Minibinder mutations against a Scalindua periplasmic heavy metal sensor

The target is a periplasmic heavy metal sensor from Scalindua, and the sequence used here may be a single domain of it. The binding site is mostly helical, combining a hydrophobic stretch near the N-terminus with surfaces rich in methionine and arginine.

Target sequence: MSARLKQVLYSVGIVGAMLLTSNVYSQPKGNNTNRHDQMREEMKAKMQEVFKQLDLSPEQEEQLQAHRKNHRGQTGEFREILKAKRETLKNELQKEELNMEEIYKIHNELKGLHSKKADHRLEGILEVRKILTAEQFRKFCELRKEMRSMKRKGKRKEFY

The starting binder has 92 residues and four helices: SEEIRRAALKFFADSLKEITEILKEDEDVTADDLIAIFDLLFDVFDIIGLEDAAKESYYAKEDAKDDDDDLSIEDYIEIVKDLREEVKDELN

In silico complex, binder last:
Amino acid sequence: MSARLKQVLYSVGIVGAMLLTSNVYSQPKGNNTNRHDQMREEMKAKMQEVFKQLDLSPEQEEQLQAHRKNHRGQTGEFREILKAKRETLKNELQKEELNMEEIYKIHNELKGLHSKKADHRLEGILEVRKILTAEQFRKFCELRKEMRSMKRKGKRKEFY
Amino acid sequence: SEEIRRAALKFFADSLKEITEILKEDEDVTADDLIAIFDLLFDVFDIIGLEDAAKESYYAKEDAKDDDDDLSIEDYIEIVKDLREEVKDELN
């Protein structure tokens, strides 16, 4: 994260915290954990509405939810490994005397990780296609396109 | 007081503008950066009672966690711009 971004987020966090501990706004809406739980349930309900539009069976719904959880876990693992390797390469590049063998070794490992991440992305799409029929998958793609278009138009109340 | 409320909203609008400029200029923005941005914005918008902005921030955070190629950095910039417009509307 850039220093400029860190500074902006720090400042926003401080002002937010000051507002939370003052009477400028109404009393806080429960604890932060309770609000996150509410959003998780609301997002689950939104996903179930998409499932209804696709005419999914309960089994298909369960399979998609399990797939999403597993796919997110694997994506997070790639992200952490890539972050560590990038930091290692950064440290090698900052040494007074460069170890070119180690630099290229780390570089090749990063290339391999990016390739595996691309494969992981395709495998995630193919797993959804395996769970859905071809017709359901086409409708799913159209619904995502519509949702994306609504976000870009800046009329959030119409997004529902 | 109303004066403090308006000062905070103006500060958040300016901060959102700064975030859009950073996202446009920084070639190395990661999914973790986006997650951090929208996680903080969710909490801030929830505190100040902008429900729609809070929900959009939460959804943008969840999109960033998925880290797929369906959304580009330009899509996230547009989301932040839309959040800024909601803050500006609250000032009016």

Binder helices 1 and 2 lie along the target's N-terminal stretch, helix 3 crosses target M39 and M43, and the acidic loop after it faces target K117, R121 and R144. All structures and effects described here are computed from models of the interface, not measured. Each trial mutates the binder and is compared with the parent sequence, the best design up to that point.

Trial 1, D69E, makes no appreciable difference in silico and is not kept. In the binder's loop, D69 forms a salt bridge with target R121. The longer glutamate still rests against that arginine but trades the bridge for a backbone hydrogen bond, apparently an even exchange.

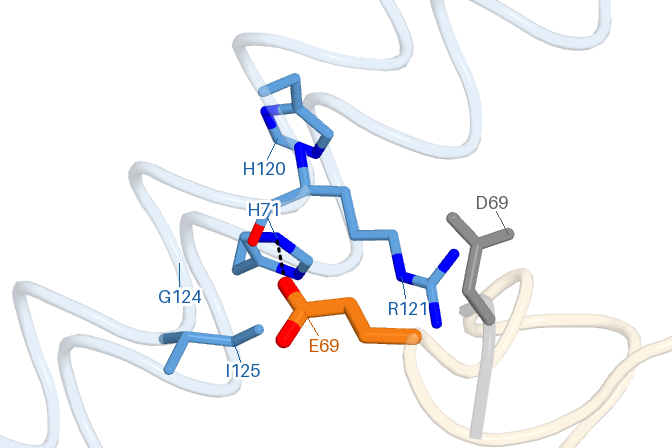
D69E near target R121 and I125, with the old side chain in gray, the new one in orange and target residues in blue. These views use one predicted model apiece and draw its polar contacts as dashes; only those that persist from model to model count as bonds in the text.

In trial 2, F11M+I19V+L40K+E51Q underperforms in silico and is dropped. The binder adopts a different pose, in which position 11 leaves target S11 and V12 for M18 while keeping V15. Binder V19 still meets target V8, K40 loses target V12, and Q51 gives up the salt bridge to target R35. Placing lysine against a hydrophobic surface is a plausible cost, though no mutation is isolated.

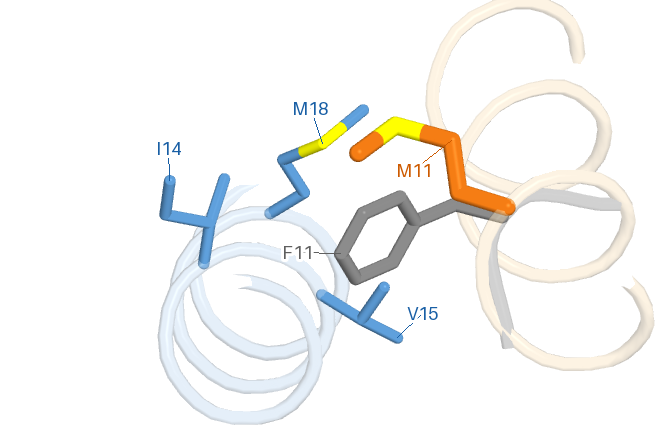
F11M near target V15 and M18, with the old binder laid onto the new pose.

Y59Q, trial 3, comes out about level with the parent sequence, which stays. The helix 3 tyrosine lies against target M39, M43 and K46, whereas glutamine only grazes the last two. Binder Y58 picks up target H36, which may offset the loss.

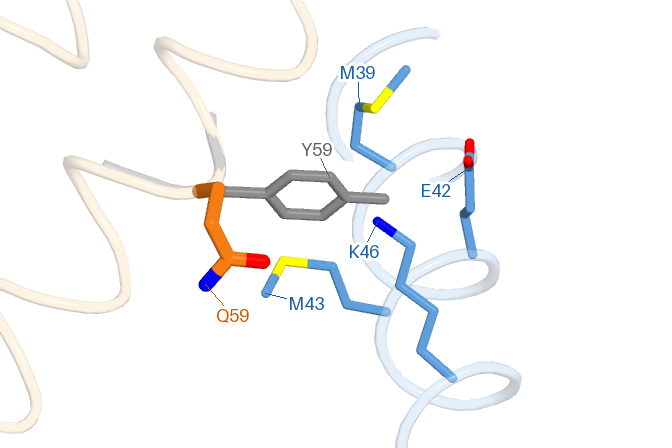
Y59Q with target M39, M43 and K46.

Trial 4 tests A36R, which is expected to hurt and is discarded. The helix 2 alanine sits at the edge of target M1 and L9, and arginine finds no lasting partner. The pose shifts and binder D32 loses its salt bridge to target R79, suggesting that a long, charged side chain fits poorly here.

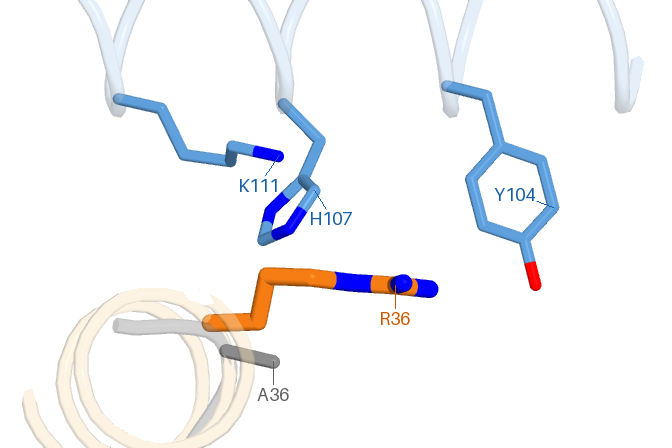
A36R with target Y104, H107 and K111, the old binder laid onto the new pose.

In trial 5, F11H+I47Q+D69F+L71V outperforms in silico and becomes the parent sequence. Binder H11 retains only target V15, and Q47 exchanges hydrophobic contact with target L19 and L20 for a backbone hydrogen bond with Q27. In the loop, F69 gives up the salt bridge to target R121 and reaches I125, while V71 makes a backbone hydrogen bond with R121. The loop may profit from a hydrophobic anchor, but the credit belongs to the set.

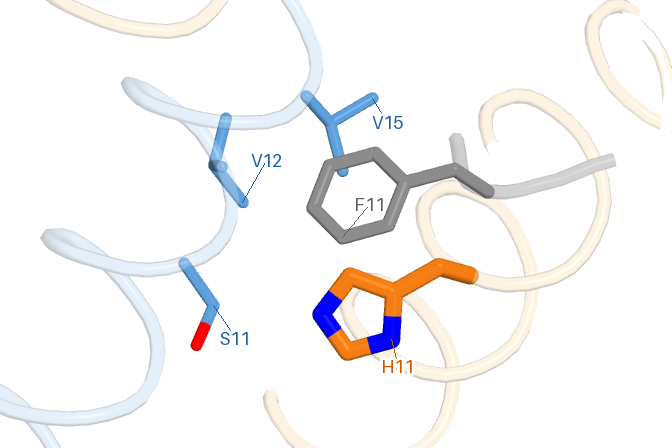
F11H with target S11, V12 and V15.

Trial 6, E56L, is expected to help and is carried forward. The helix 3 glutamate only brushes target R148, while leucine settles against both R148 and M150. Binder I79 also gains contact with that arginine. Methionine and the hydrocarbon part of an arginine side chain make good partners for leucine, which probably explains the gain.

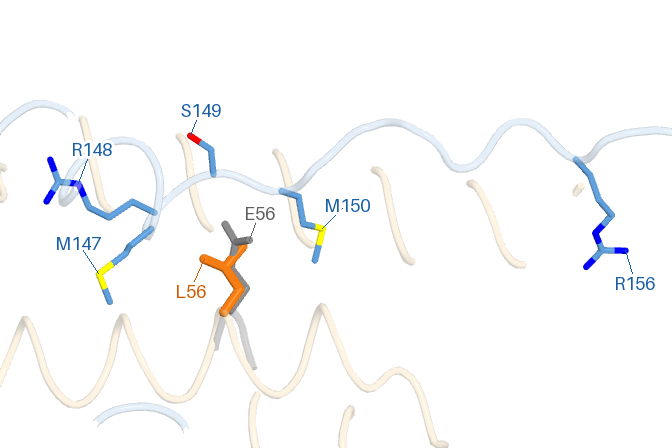
E56L with target R148 and M150.

I4T+E18Q+I37Y+L40Y, trial 7, underperforms by a wide margin in silico and is rejected. Position 4 is peripheral with either residue, but Q18 loses the salt bridge to target R4. On helix 2, Y37 loses target L5, while Y40 keeps L9 and V12 and adds a hydrogen bond to the backbone of G13. The tyrosines may be too bulky for this close helix pairing, although the lost charge could matter too.

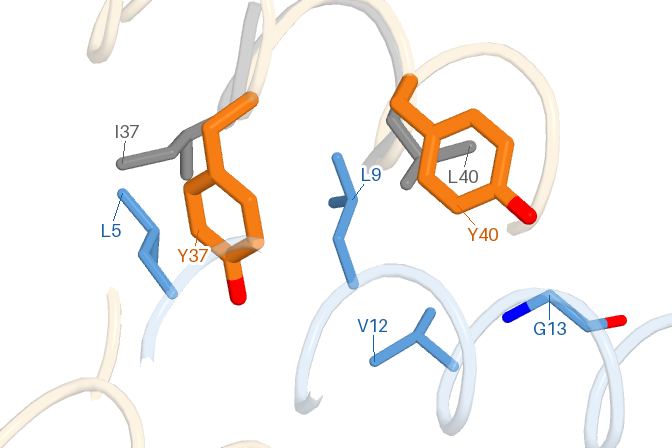
L40Y and I37Y with target L5, L9, V12 and G13.

Trial 8, I48V, is effectively neutral in silico and is not adopted. At the end of helix 2, either residue contacts target L19 and Y25, so the extra carbon of isoleucine seems unnecessary.

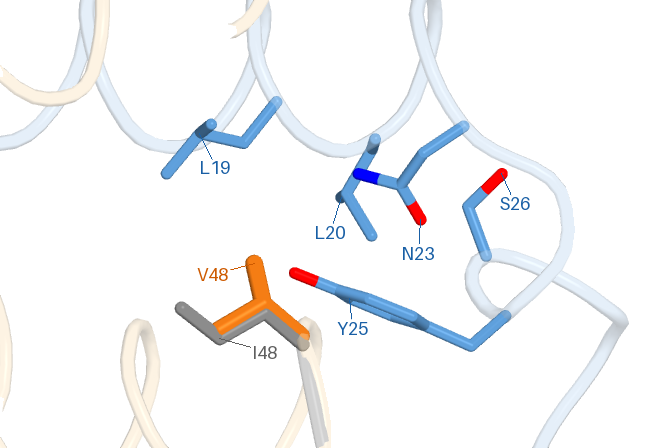
I48V with target L19 and Y25.

D67A, in trial 9, is expected to hurt badly, and the aspartate stays. Binder D67 forms salt bridges with target K117 and R121, whereas alanine makes no stable contact. Neighboring binder D68 also loses its links to target R68, R121 and R144. D67 therefore appears to hold the loop in place on this basic surface.

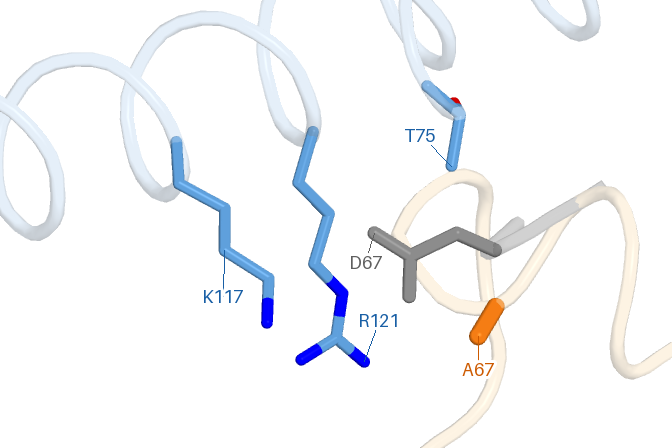
D67A with target T75, K117 and R121.

In trial 10, Y58D+D68K+V71Q+E86K falls far below the parent sequence in silico and is discarded. No reliable pose emerges, so the new contacts cannot be read. In the parent, Y58 covers target M39, R40 and M43, D68 pairs with target R68 and R144, V71 meets target R121 and R148, and E86 skims target M150. Removing an aromatic ring and adding lysines near a basic target could both contribute.

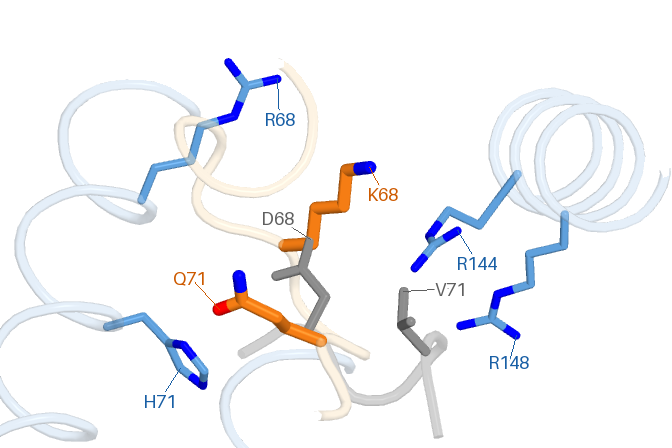
D68K and V71Q with target R68, R144 and R148.

Trial 11, L9M, changes little in silico and is not kept. Either side chain on helix 1 rests against target L19, as befits hydrophobic residues of similar size.

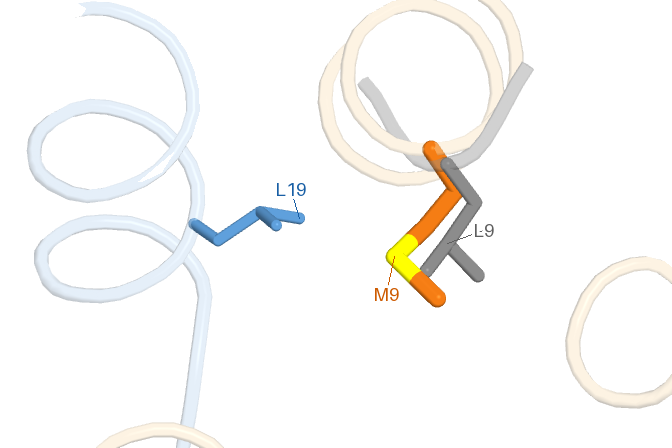
L9M with target L19.

Trial 12, D68A, outperforms the parent sequence in silico and replaces it. Alanine forfeits the salt bridges to target R68 and R144 but keeps the backbone hydrogen bond with R121. Next door, binder F69 gains its own backbone hydrogen bond with R121 and contact with target V128. The smaller residue may let the loop seat better, outweighing the lost charge pairs.

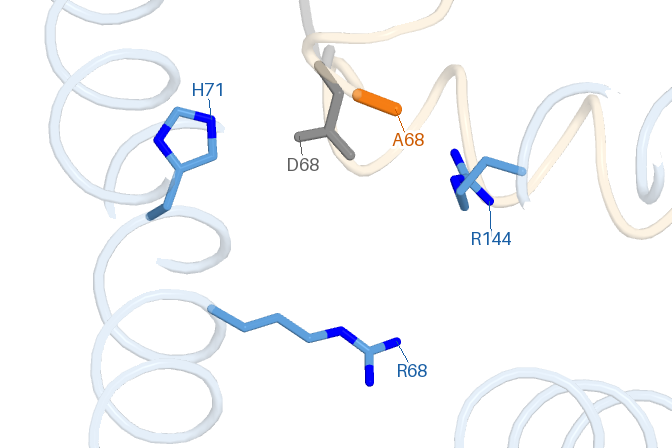
D68A with target R68, H71 and R144.

Y59M, trial 13, is expected neither to help nor to hurt, so tyrosine remains. Methionine preserves the contacts with target M43 and M147 and adds R148, while binder E62 loses target M43. Together with Y59Q, this suggests a tolerant position.

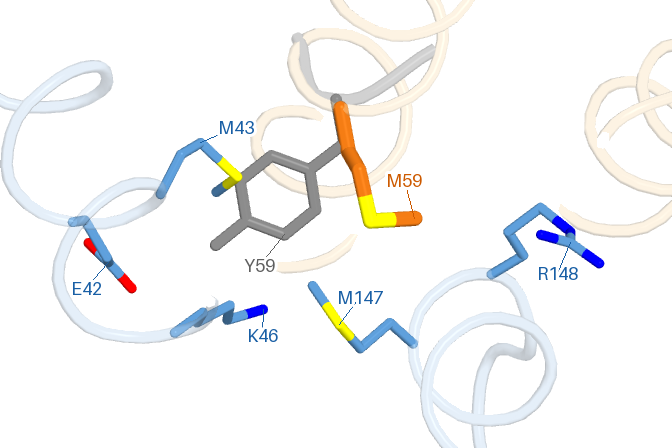
Y59M with target M43, M147 and R148.

In trial 14, R5E+E51D+D63E+F69M is expected to hurt and is dropped. Binder E5 adds a hydrogen bond to target S22, D51 switches its salt bridge from target R35 to K29, and E63 keeps the bridge to target R144. M69 moves to target R121 and L122, leaving the patch of I125, V128, F137 and F140 that phenylalanine covers. That loss is a likely cause, though it is not tested alone.

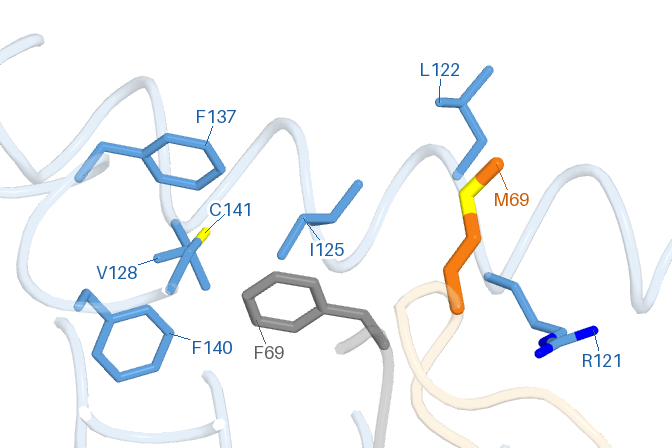
F69M with target R121, L122, I125, V128, F137 and F140.

Trial 15, F12D+I22Q+Q47M+A68D, underperforms heavily in silico and is rejected. Binder F12 lies across target V12 and V15, whereas aspartate scarcely reaches V12. Binder Q22 adds a hydrogen bond to target S2, and M47 keeps target L20 and adds G16. D68 regains target R144 but undoes the favorable mutation of trial 12. Replacing a ring with a charge on the hydrophobic face probably adds to the penalty.

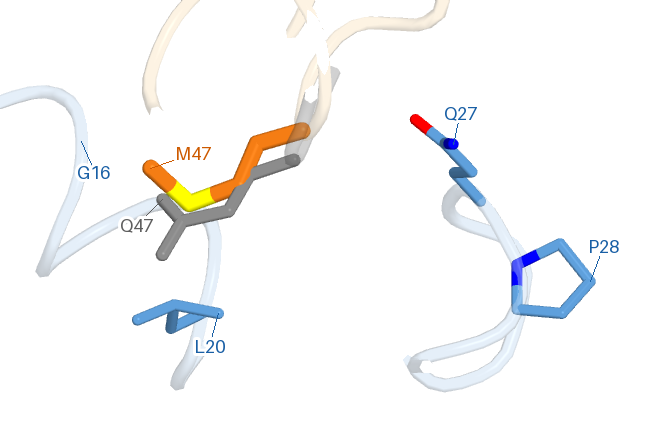
Q47M with target G16, L20 and Q27.

I22V, trial 16, matches the parent sequence fairly closely in silico and is not adopted. The smaller side chain on helix 1 maintains the same contacts with target R4 and L5.

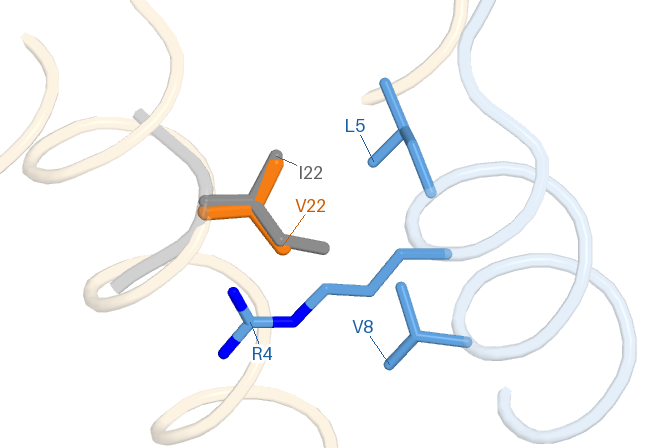
I22V with target R4, L5 and V8.

The best design overall comes from trial 12 and carries F11H+I47Q+E56L+D68A+D69F+L71V. It far outperforms the start in silico, and its interface is predicted with confidence.

Final sequence: SEEIRRAALKHFADSLKEITEILKEDEDVTADDLIAIFDLLFDVFDQIGLEDAAKLSYYAKEDAKDDAFDVSIEDYIEIVKDLREEVKDELN

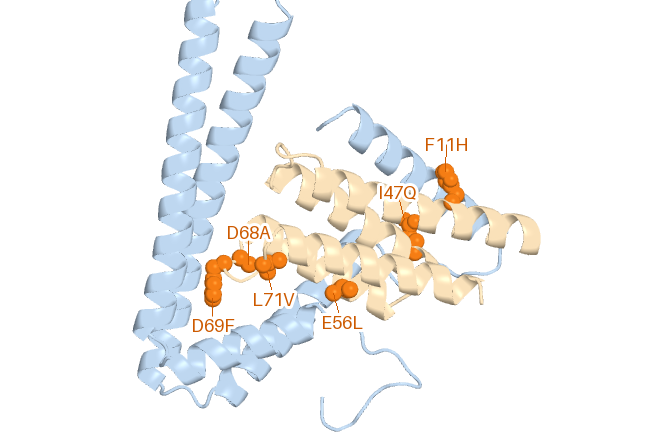
The final complex, with the target in pale blue, the binder in pale orange and side chains that differ from the start as orange spheres.

The predictions favor a hydrophobic face against the target's N-terminal helix, supplied by binder F12, I37 and L40, with binder E18, E21 and E25 pairing with target R4. On helix 3 they favor leucine at 56 against target R148 and M150, while Y58 covers target M39 and M43. In the loop they favor aspartate at 67 for target K117 and R121, and alanine over aspartate at 68. Phenylalanine at 69 suits the patch from target I125 to F140, although its benefit is never isolated. Binder positions 9, 22, 48 and 59 tolerate the substitutions tried singly.

The models argue against removing D67 or placing arginine at 36. With less certainty, since these mutations come in groups, they also disfavor charges at 12, 40 or 58, tyrosines at 37 and 40, and lysines facing the basic surface. Despite the target's many arginines, an acidic residue is not always preferred, as positions 56 and 68 both fare better in silico without one.